# Side-chain swaps in an antibody against a Paenibacillus antitoxin

The target was an MbcA/ParS/Xre antitoxin family protein from Paenibacillus, or possibly one domain of it.

Target sequence: MSDIYDIYGEKYNKDSWQKFVDIHQELYDPIDPLLKTKMSQTTIPKDIQIVLLAKLGEYTFQWIERTIPALDHQTPLSYLQTEQGTNALRAAIMRMPN

The binder was an antibody Fv with a heavy chain (HC) and a light chain (LC).

Starting design: VH: EVQLVESGAEVKKPGSSVKVSCKASGYHDEFYAIHWVRQAPGQGLEWMGGILRLYGKQYYAQKFQGRVTITADESTSTAYMELSSLRSEDTAVYYCARRNSMIPAWGPVWGQGTTVTVSS VL: QSALTQPASVSGSLGQSVTISCTGTSSDIIDQDAVSWYQQHPGKAPNLMIYEDIRTSGVSNRFSGSKSGNTASLTISGLQAEDEADYYCSSEDVTFSEVFGGGTKLTVL

This is the structural model for those sequences.
């Protein structure tokens, strides 16, 4: 487990994450239903789907499979393999610049 | 918004070293990286290397391995690039660029460039 | 020497389309990497136009990027006078390291 995995796991706060999801709901709601359908076919948790489509749109589908420098050069999908990794990813997503 | 201000122009002799600074002002998050790109007069862009803030990890183009050192001072929000054993062909404008290491598709913020002239 | 080869220059007339190619010395560089396109006007820092096939914010839909195997392409449709500039491709590997192509000067006739 990398230092990044531990750092973001410790920074994760469930209530802050839920508020973050709620803020992004307005940007998610008008998104093309075809993108929502494609996203629903992934293993990504729904709350993360909402935020990623709101922030990245269609680029989400490339982003989740690429190695990301800020994630210790691992893929977002690899973080999603565990609950701890999923929470670390949630915390990292909240720290993305807008 | 983030802005990058580089140090002033330099005139150097062959065999010496130059150290260019790149100070970030405004908001900067923990996911940034500083890349260094140079451009000789009338020539193309050349990536030299970078530093990822979160790890303090440097990475260098093979051409410059052994001659370039990239560092950062987080207390002053300043990155540095030092190029040693200067030659006339190192005459160029040296840019720093802030990259988003979480979302690379969001484009870099560039410094204004530092002209380094190497003359005998 | 650059690992990415671009033509030194291309030209096109106002309103026409041009395509600028970027070919790696090995398919692993282009095929497996993130390819970007930068525009540079004289005396200015480069400006990222395309990351993979994604236009950055504010970039006209006249610009599009694609890649196939060892070659990436930038297509500029409806050429305008302000498109006259130098264009660079870059290939970014999984470690965030980059290499630039040699650049292409676009002349609008």
């Amino acid at each position: 487990m990398s230092d990044i995995y531990d750092i973001y796991g410790e920074k994760y706060n469930k209530d802050s994450w839920q508020k973050f999801v709620d803020i992004h709901q307005e940007l998610y709601d008008p998104i093309d239903p075809l993108l929502k359908t494609k996203m629903s076919q992934t293993t990504i948790p729904k709350d993360i789907q909402i935020v990623l489509l709101a922030k990245l749109g269609e680029y989400t589908f490339q982003w989740i499979e690429r190695t990301i420098p800020a994630l210790d050069h691992q893929t977002p999908l690899s973080y999603l393999q565990t609950e701890q990794g999923t929470n670390a990813l949630r915390a990292a997503i909240m720290r993305m610049p807008n | 918004e983030v802005q990058l201000v580089e140090s002033g122009a330099e005139v150097k002799k062959p065999g010496s070293s130059v150290k260019v600074s790149c100070k970030a002002s405004g908001y900067h998050d923990e996911f940034y990286a500083i890349h260094w790109v140079r451009q000789a007069p009338g020539q193309g862009l050349e990536w030299m290397g970078g530093i990822l803030r979160l790890y303090g990890k440097q990475y260098y183009a093979q051409k410059f391995q052994g001659r370039v050192t990239i560092t950062a001072d987080e207390s002053t929000s300043t990155a540095y690039m030092e190029l040693s054993s200067l030659r006339s062909e190192d005459t160029a404008v040296y840019y720093c660029a802030r990259r988003n290491s979480m979302i690379p598709a969001w484009g870099p913020v560039w410094g204004q460039g530092t002209t380094v002239t190497v003359s005998s | 020497q650059s690992a990415l080869t671009q033509p030194a220059s291309v030209s096109g007339s106002l309103g026409q389309s041009v395509t600028i190619s970027c070919t790696g010395t090995s398919s692993d560089i282009i095929d497996q990497d993130a390819v970007s396109w930068y525009q540079q006007h004289p005396g200015k820092a480069p400006n990222l136009m395309i990351y993979e096939d994604i236009r950055t914010s504010g970039v006209s839909n006249r610009f599009s990027g694609s890649k196939s195997g060892n070659t990436a392409s930038l297509t500029i449709s409806g050429l305008q006078a302000e498109d006259e500039a130098d264009y660079y491709c870059s290939s970014e590997d999984v470690t965030f390291s980059e290499v630039f192509g040699g650049g292409t000067k676009l002349t609008v006739l």

The target's site combined helical residues, including Y8, L56, Y59, W63 and A92, with loops spanning R66 to H73 and M96 to N98. Binder residues always carry HC or LC below, and unprefixed residues belong to the target. Numbering is sequential along each chain and follows no antibody scheme.

All structures and outcomes here were computed, and none was tested in the laboratory. Each variant was built on and compared with the baseline, the best design up to that point.

## 1. HC F31->Y and HC L54->E

Swapping HC F31->Y in CDR-H1 and HC L54->E in CDR-H2 was predicted to boost binding greatly. Like the phenylalanine, HC Y31 lay against Y8, A70, A92, R95 and M96, but it added a hydrogen bond to the A92 backbone. HC L54 had rested on I4, whereas the glutamate only grazed Y8 and A70. HC I103 also gained contact with P97.

A hydroxyl anchoring an already fitted ring is a plausible explanation, although neither swap was tested alone. Both were carried forward.

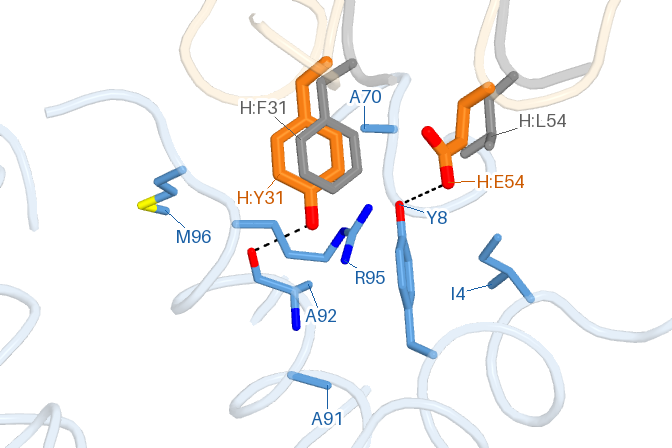
HC F31->Y and HC L54->E near I4, Y8 and A92, with old side chains gray, new ones orange and target residues blue. Only one of the repeated predictions is pictured each time, with dashes for its possible hydrogen bonds; only those that persist from model to model count as bonds in the text.

## 2. HC S101->K and HC M102->F

With HC S101->K and HC M102->F in CDR-H3, the variant ranked far worse. The backbones of the original residues had hydrogen-bonded to A70 and W63, respectively, while the methionine nestled among W63, A70, L71 and M96. The variant could not be placed reliably on the target. A long lysine or a rigid ring may have crowded this close approach, and both were dropped.

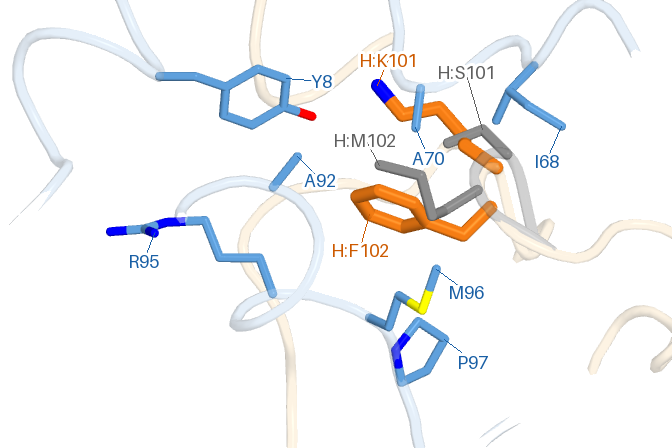
HC S101->K and HC M102->F beside I68, A70, A92 and M96.

## 3. HC Y55->R and HC I103->D

The modelled interaction got much weaker with HC Y55->R in CDR-H2 and HC I103->D in CDR-H3. The tyrosine had touched M1, I4 and D72, and the isoleucine had covered L56, Y59, M96 and P97. No dependable binding geometry emerged. Burying a carboxylate against that largely nonpolar patch would probably be costly, though the arginine could also have contributed. The baseline stood.

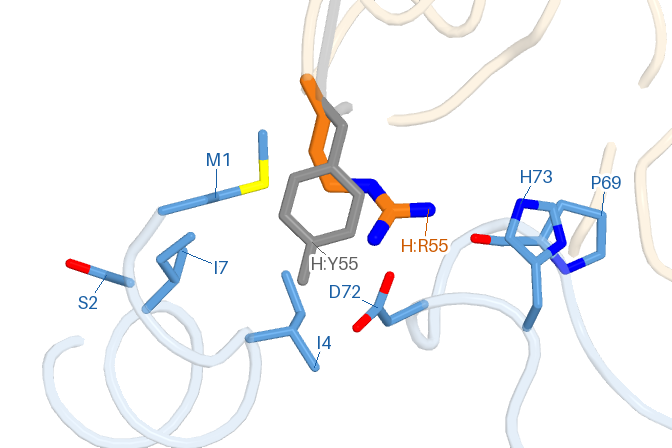
HC Y55->R near M1, I4 and D72, with the variant laid onto the baseline's pose.

## 4. HC Y31->V and HC I103->D

Pairing HC Y31->V with HC I103->D made the antibody far less likely to bind, by the model, and its position became uncertain. Valine lacks both the hydroxyl that had bonded to A92 and the broad ring that had reached Y8, R95 and M96. Aspartate again replaced a hydrophobic contact with a charge. Either loss might have sufficed, and neither swap was kept.

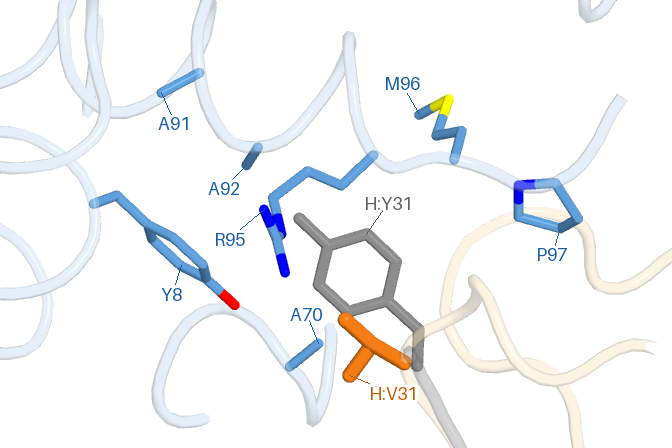
HC Y31->V among Y8, A92, R95 and M96, overlaid on the baseline's pose.

## 5. HC S101->K and HC M102->G

The swaps HC S101->K and HC M102->G were predicted to diminish binding sharply. With no trustworthy complex to inspect, the reason can only be inferred. Glycine removed the side chain that had filled the space by W63 and L71, and may have loosened the backbone that bonded to A70 and W63. Lysine's share remained unclear, and the baseline was retained.

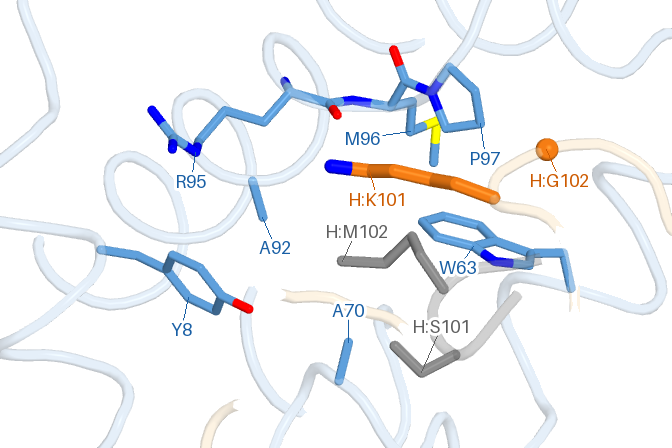
HC S101->K and HC M102->G near W63, A70 and M96, superimposed on the baseline's pose.

## 6. HC Y31->F and HC M102->D

The variant carrying HC Y31->F and HC M102->D ranked far worse and was set aside. It settled into no clear orientation. Phenylalanine gave up the hydroxyl that had bonded to A92, but it had been compatible with the starting interface. That cast more suspicion on the aspartate, a short, charged replacement in the hydrophobic surroundings of W63, L71 and M96.

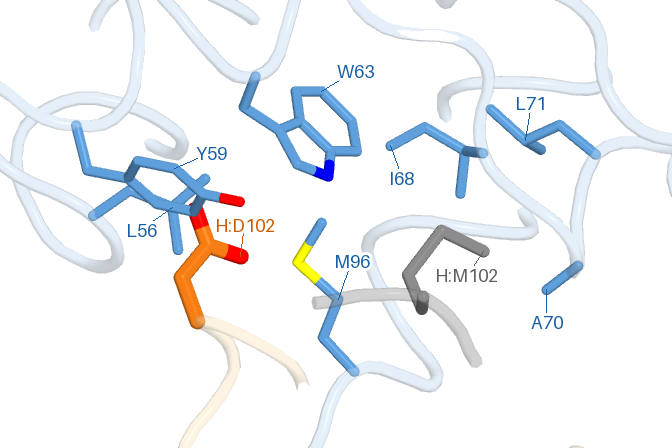
HC M102->D beside W63, L71 and M96, laid onto the baseline's pose.

## 7. HC I103->D and HC P104->F

After the adjacent CDR-H3 swaps HC I103->D and HC P104->F, the modelled interaction became far weaker. The proline had only brushed Y59 and I68, but its rigidity may have helped aim HC I103 at L56 and M96. The new contacts were too uncertain to separate a change in loop shape from the cost of the charge. The baseline did not change.

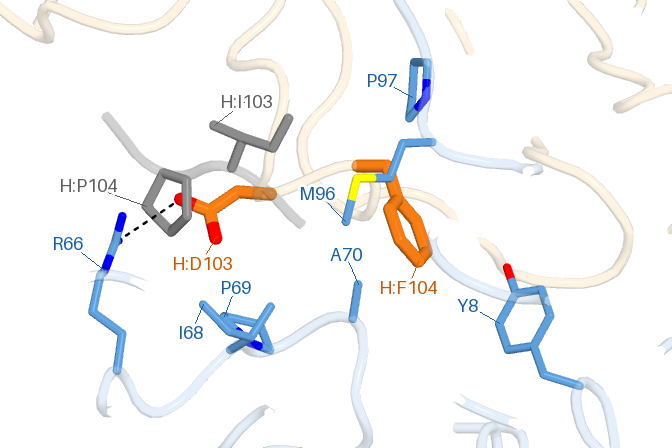
HC I103->D and HC P104->F with I68, P69, M96 and P97.

## 8. HC M102->V and LC T95->K

By the model, HC M102->V with LC T95->K in CDR-L3 left the antibody much less likely to bind. The threonine had made only glancing contact with H73, while the methionine had sat against W63 and L71. No reliable arrangement was found. Short, branched valine may lack the reach this pocket needs, although the lysine could not be cleared of blame. Both were discarded.

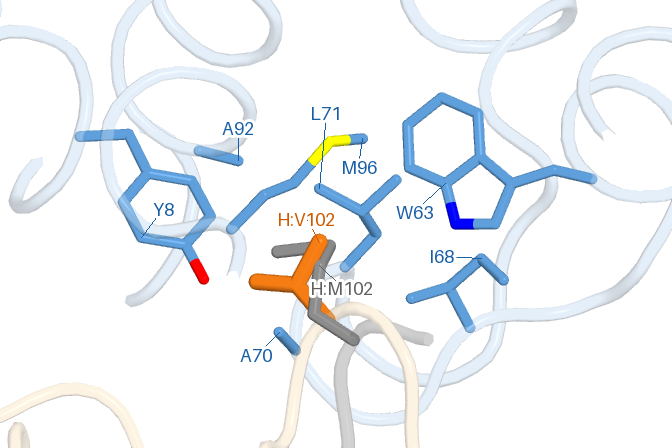
HC M102->V with W63, A70, L71 and M96.

## 9. HC M102->A and HC W106->K

Combining HC M102->A and HC W106->K in CDR-H3 was predicted to diminish binding greatly. Alanine trimmed away most of the side chain facing W63, and lysine replaced the flat ring that had leaned on P97 and N98. The model could not place this variant with confidence, perhaps because so much nonpolar surface was gone. The baseline remained.

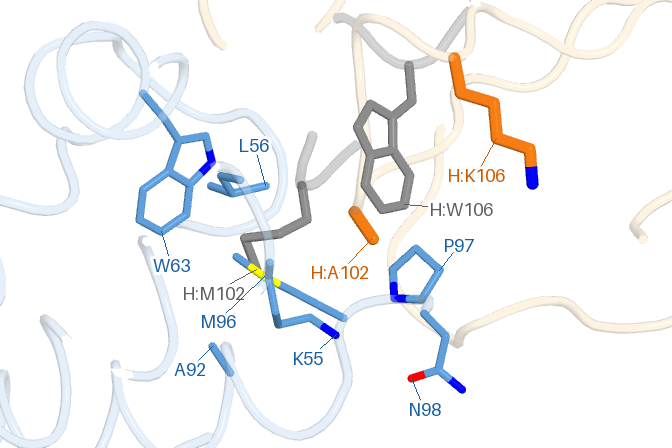
HC M102->A and HC W106->K near W63, P97 and N98, overlaid on the baseline's pose.

## 10. LC E52->K and LC F96->I

With LC E52->K in CDR-L2 and LC F96->I in CDR-L3, the variant ranked about the same. The glutamate's salt bridge to R66 gave way to a positive charge beside that arginine. However, LC D33 formed its own salt bridge to R66, which may have compensated. Isoleucine kept the contact that phenylalanine had made with P69. Neither swap was adopted.

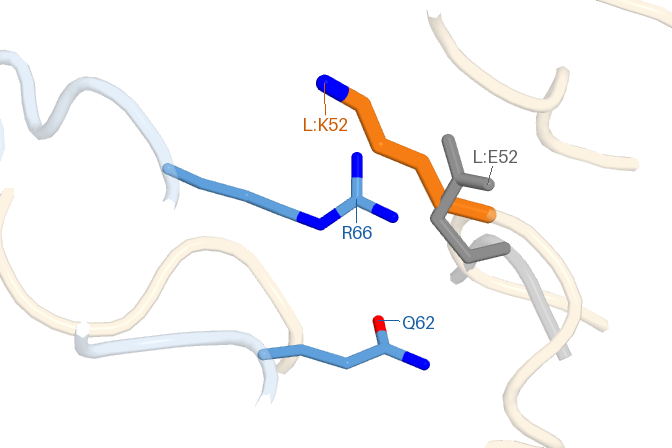
LC E52->K beside Q62 and R66.

## 11. HC L52->D and LC T95->Y

The modelled interaction got weaker with HC L52->D in CDR-H2 and LC T95->Y. Leucine had pressed against P69, but aspartate found no lasting partner. The new tyrosine, like the threonine, merely skimmed H73.

CDR-H3 gained contacts with A92, P69 and L56, yet HC Y31 lost its A92 hydrogen bond and M96 contact, and HC Y59 lost its hydrogen bond to H73. Removing the leucine may have shifted the fit. The baseline was kept.

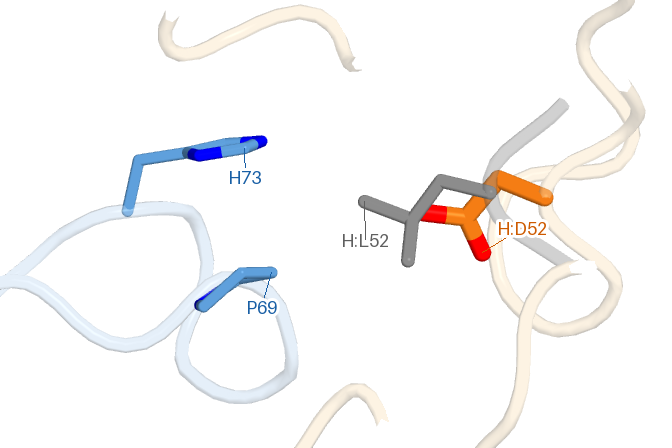
HC L52->D near P69 and H73.

## 12. LC E52->Q and LC V94->I

The swaps LC E52->Q and LC V94->I, the latter in CDR-L3, left predicted binding essentially unchanged. Glutamine gave up the R66 salt bridge and lay against Q62. Isoleucine still touched T67, but the backbone hydrogen bond to H73 disappeared. Meanwhile, HC P104 met I68 and the HC A105 backbone bonded to Y59. These gains and losses may have cancelled, and the baseline stayed.

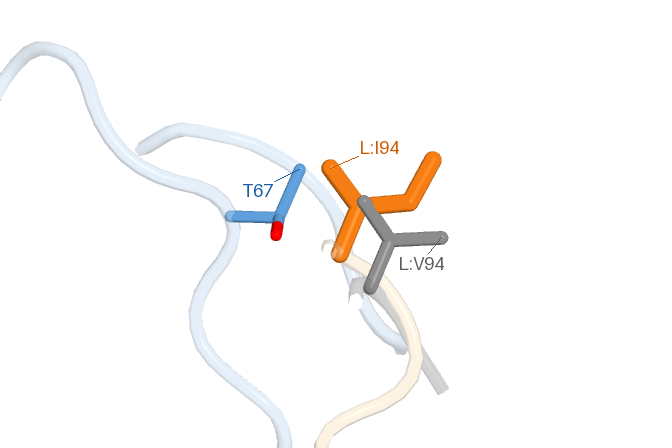
LC V94->I next to T67.

## 13. HC E54->I and LC E52->D

The variant with HC E54->I and LC E52->D ranked worse and was not kept. Isoleucine settled against Y8, which the glutamate had scarcely reached, and aspartate preserved the R66 salt bridge. These contacts did not explain the decline. Together with variant 1, it hinted that HC position 54 prefers glutamate to a hydrophobic residue, although both comparisons included another swap.

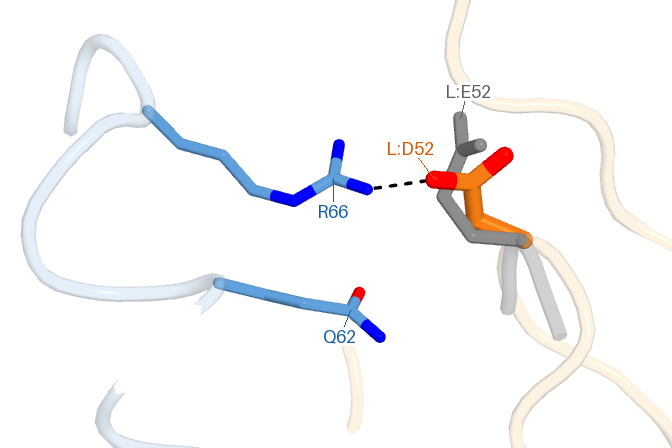
LC E52->D with Q62 and R66.

## 14. HC K57->E and LC D53->Q

With HC K57->E in CDR-H2 and LC D53->Q in CDR-L2, the modelled interaction got much stronger. The lysine had lacked a stable target contact, whereas glutamate lay against H73 and hydrogen-bonded to it, while HC Y59 lost its bond to that histidine. LC D53 had bonded to Q62, but glutamine made no persistent contact. The HC A105 backbone gained a hydrogen bond to Y59.

A carboxylate is a good acceptor for a histidine NH, which may explain the gain, but the swaps were not separated. Both entered the baseline.

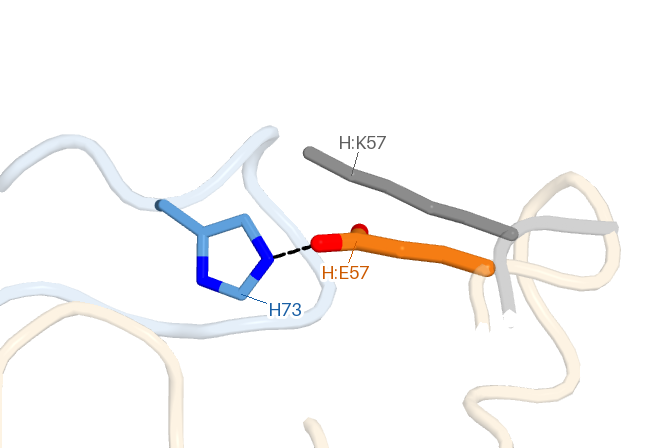
HC K57->E beside H73.

## 15. HC M102->W and HC W106->F

Introducing HC M102->W and HC W106->F made binding far less likely, by the model. Flexible methionine had fitted among W63, A70, L71 and M96, and HC W106 had rested on P97. The variant had no well-defined placement. Tryptophan was plausibly too bulky for the methionine's pocket, though the smaller ring at HC position 106 may also have mattered. The baseline held.

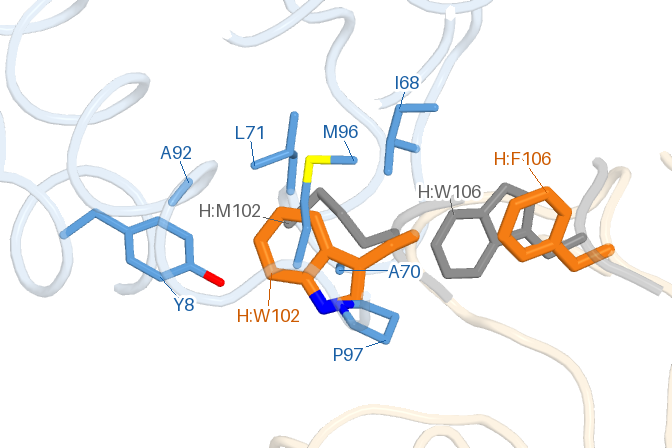
HC M102->W and HC W106->F with A70, L71, M96 and P97.

## 16. HC Y31->F and HC I103->D

The pair HC Y31->F and HC I103->D was predicted to diminish binding severely. Phenylalanine touched Y8, A70, A92 and R95, but lacked the tyrosine's A92 hydrogen bond and M96 contact. Aspartate retained M96 while losing L56, Y59 and P97. HC A105 also lost its bond to Y59, and HC D29 left P97.

New contacts from HC N100 to P97 and HC S101 to A70 apparently could not compensate, and neither swap was carried forward.

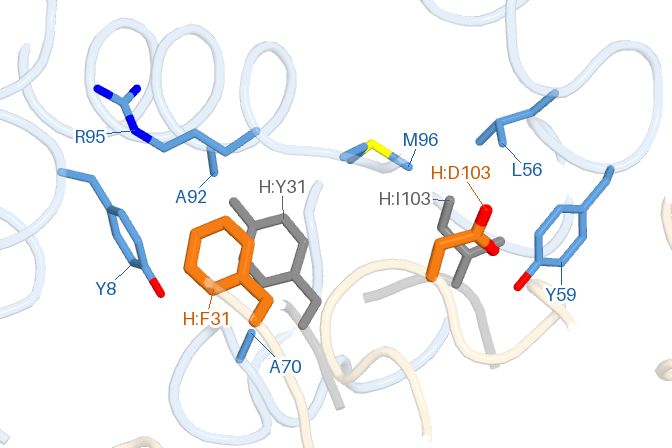
HC Y31->F and HC I103->D among L56, Y59, A92 and M96.

## The best design and what the predictions favor

Variant 14 was the overall best, ranking far better than the start with a confidently predicted interface. It carried HC F31->Y, HC L54->E, HC K57->E and LC D53->Q.

Final design: VH: EVQLVESGAEVKKPGSSVKVSCKASGYHDEYYAIHWVRQAPGQGLEWMGGILREYGEQYYAQKFQGRVTITADESTSTAYMELSSLRSEDTAVYYCARRNSMIPAWGPVWGQGTTVTVSS VL: QSALTQPASVSGSLGQSVTISCTGTSSDIIDQDAVSWYQQHPGKAPNLMIYEQIRTSGVSNRFSGSKSGNTASLTISGLQAEDEADYYCSSEDVTFSEVFGGGTKLTVL

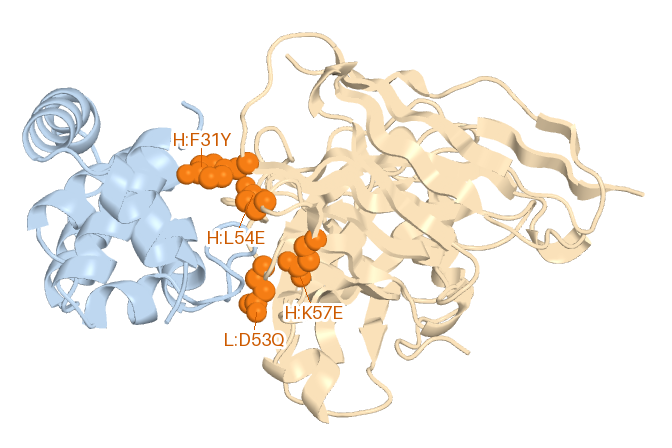
The whole final complex, with the target pale blue, the binder pale orange and side chains that differ from the start as orange spheres.

Because every variant paired its swaps, preferences at single positions are inferences. The predictions favor a hydrophobic CDR-H3 core, with flexible HC M102 against W63, L71 and M96, and HC I103 across L56, Y59, M96 and P97. Small HC S101 at the A70 backbone and aromatic HC W106 on P97 flank them. Around that core, they favor tyrosine at HC 31 to bond with A92, a nonpolar residue at HC 52 on P69, and glutamates at HC 54 and HC 57, the latter facing H73.

The light chain appears more tolerant: the LC E52 salt bridge was replaceable, and isoleucine served at LC 94 and LC 96. The predictions argue against shrinking, enlarging or charging HC M102, placing aspartate at HC 103 or HC 52, and stripping HC Y31 of its ring or hydroxyl.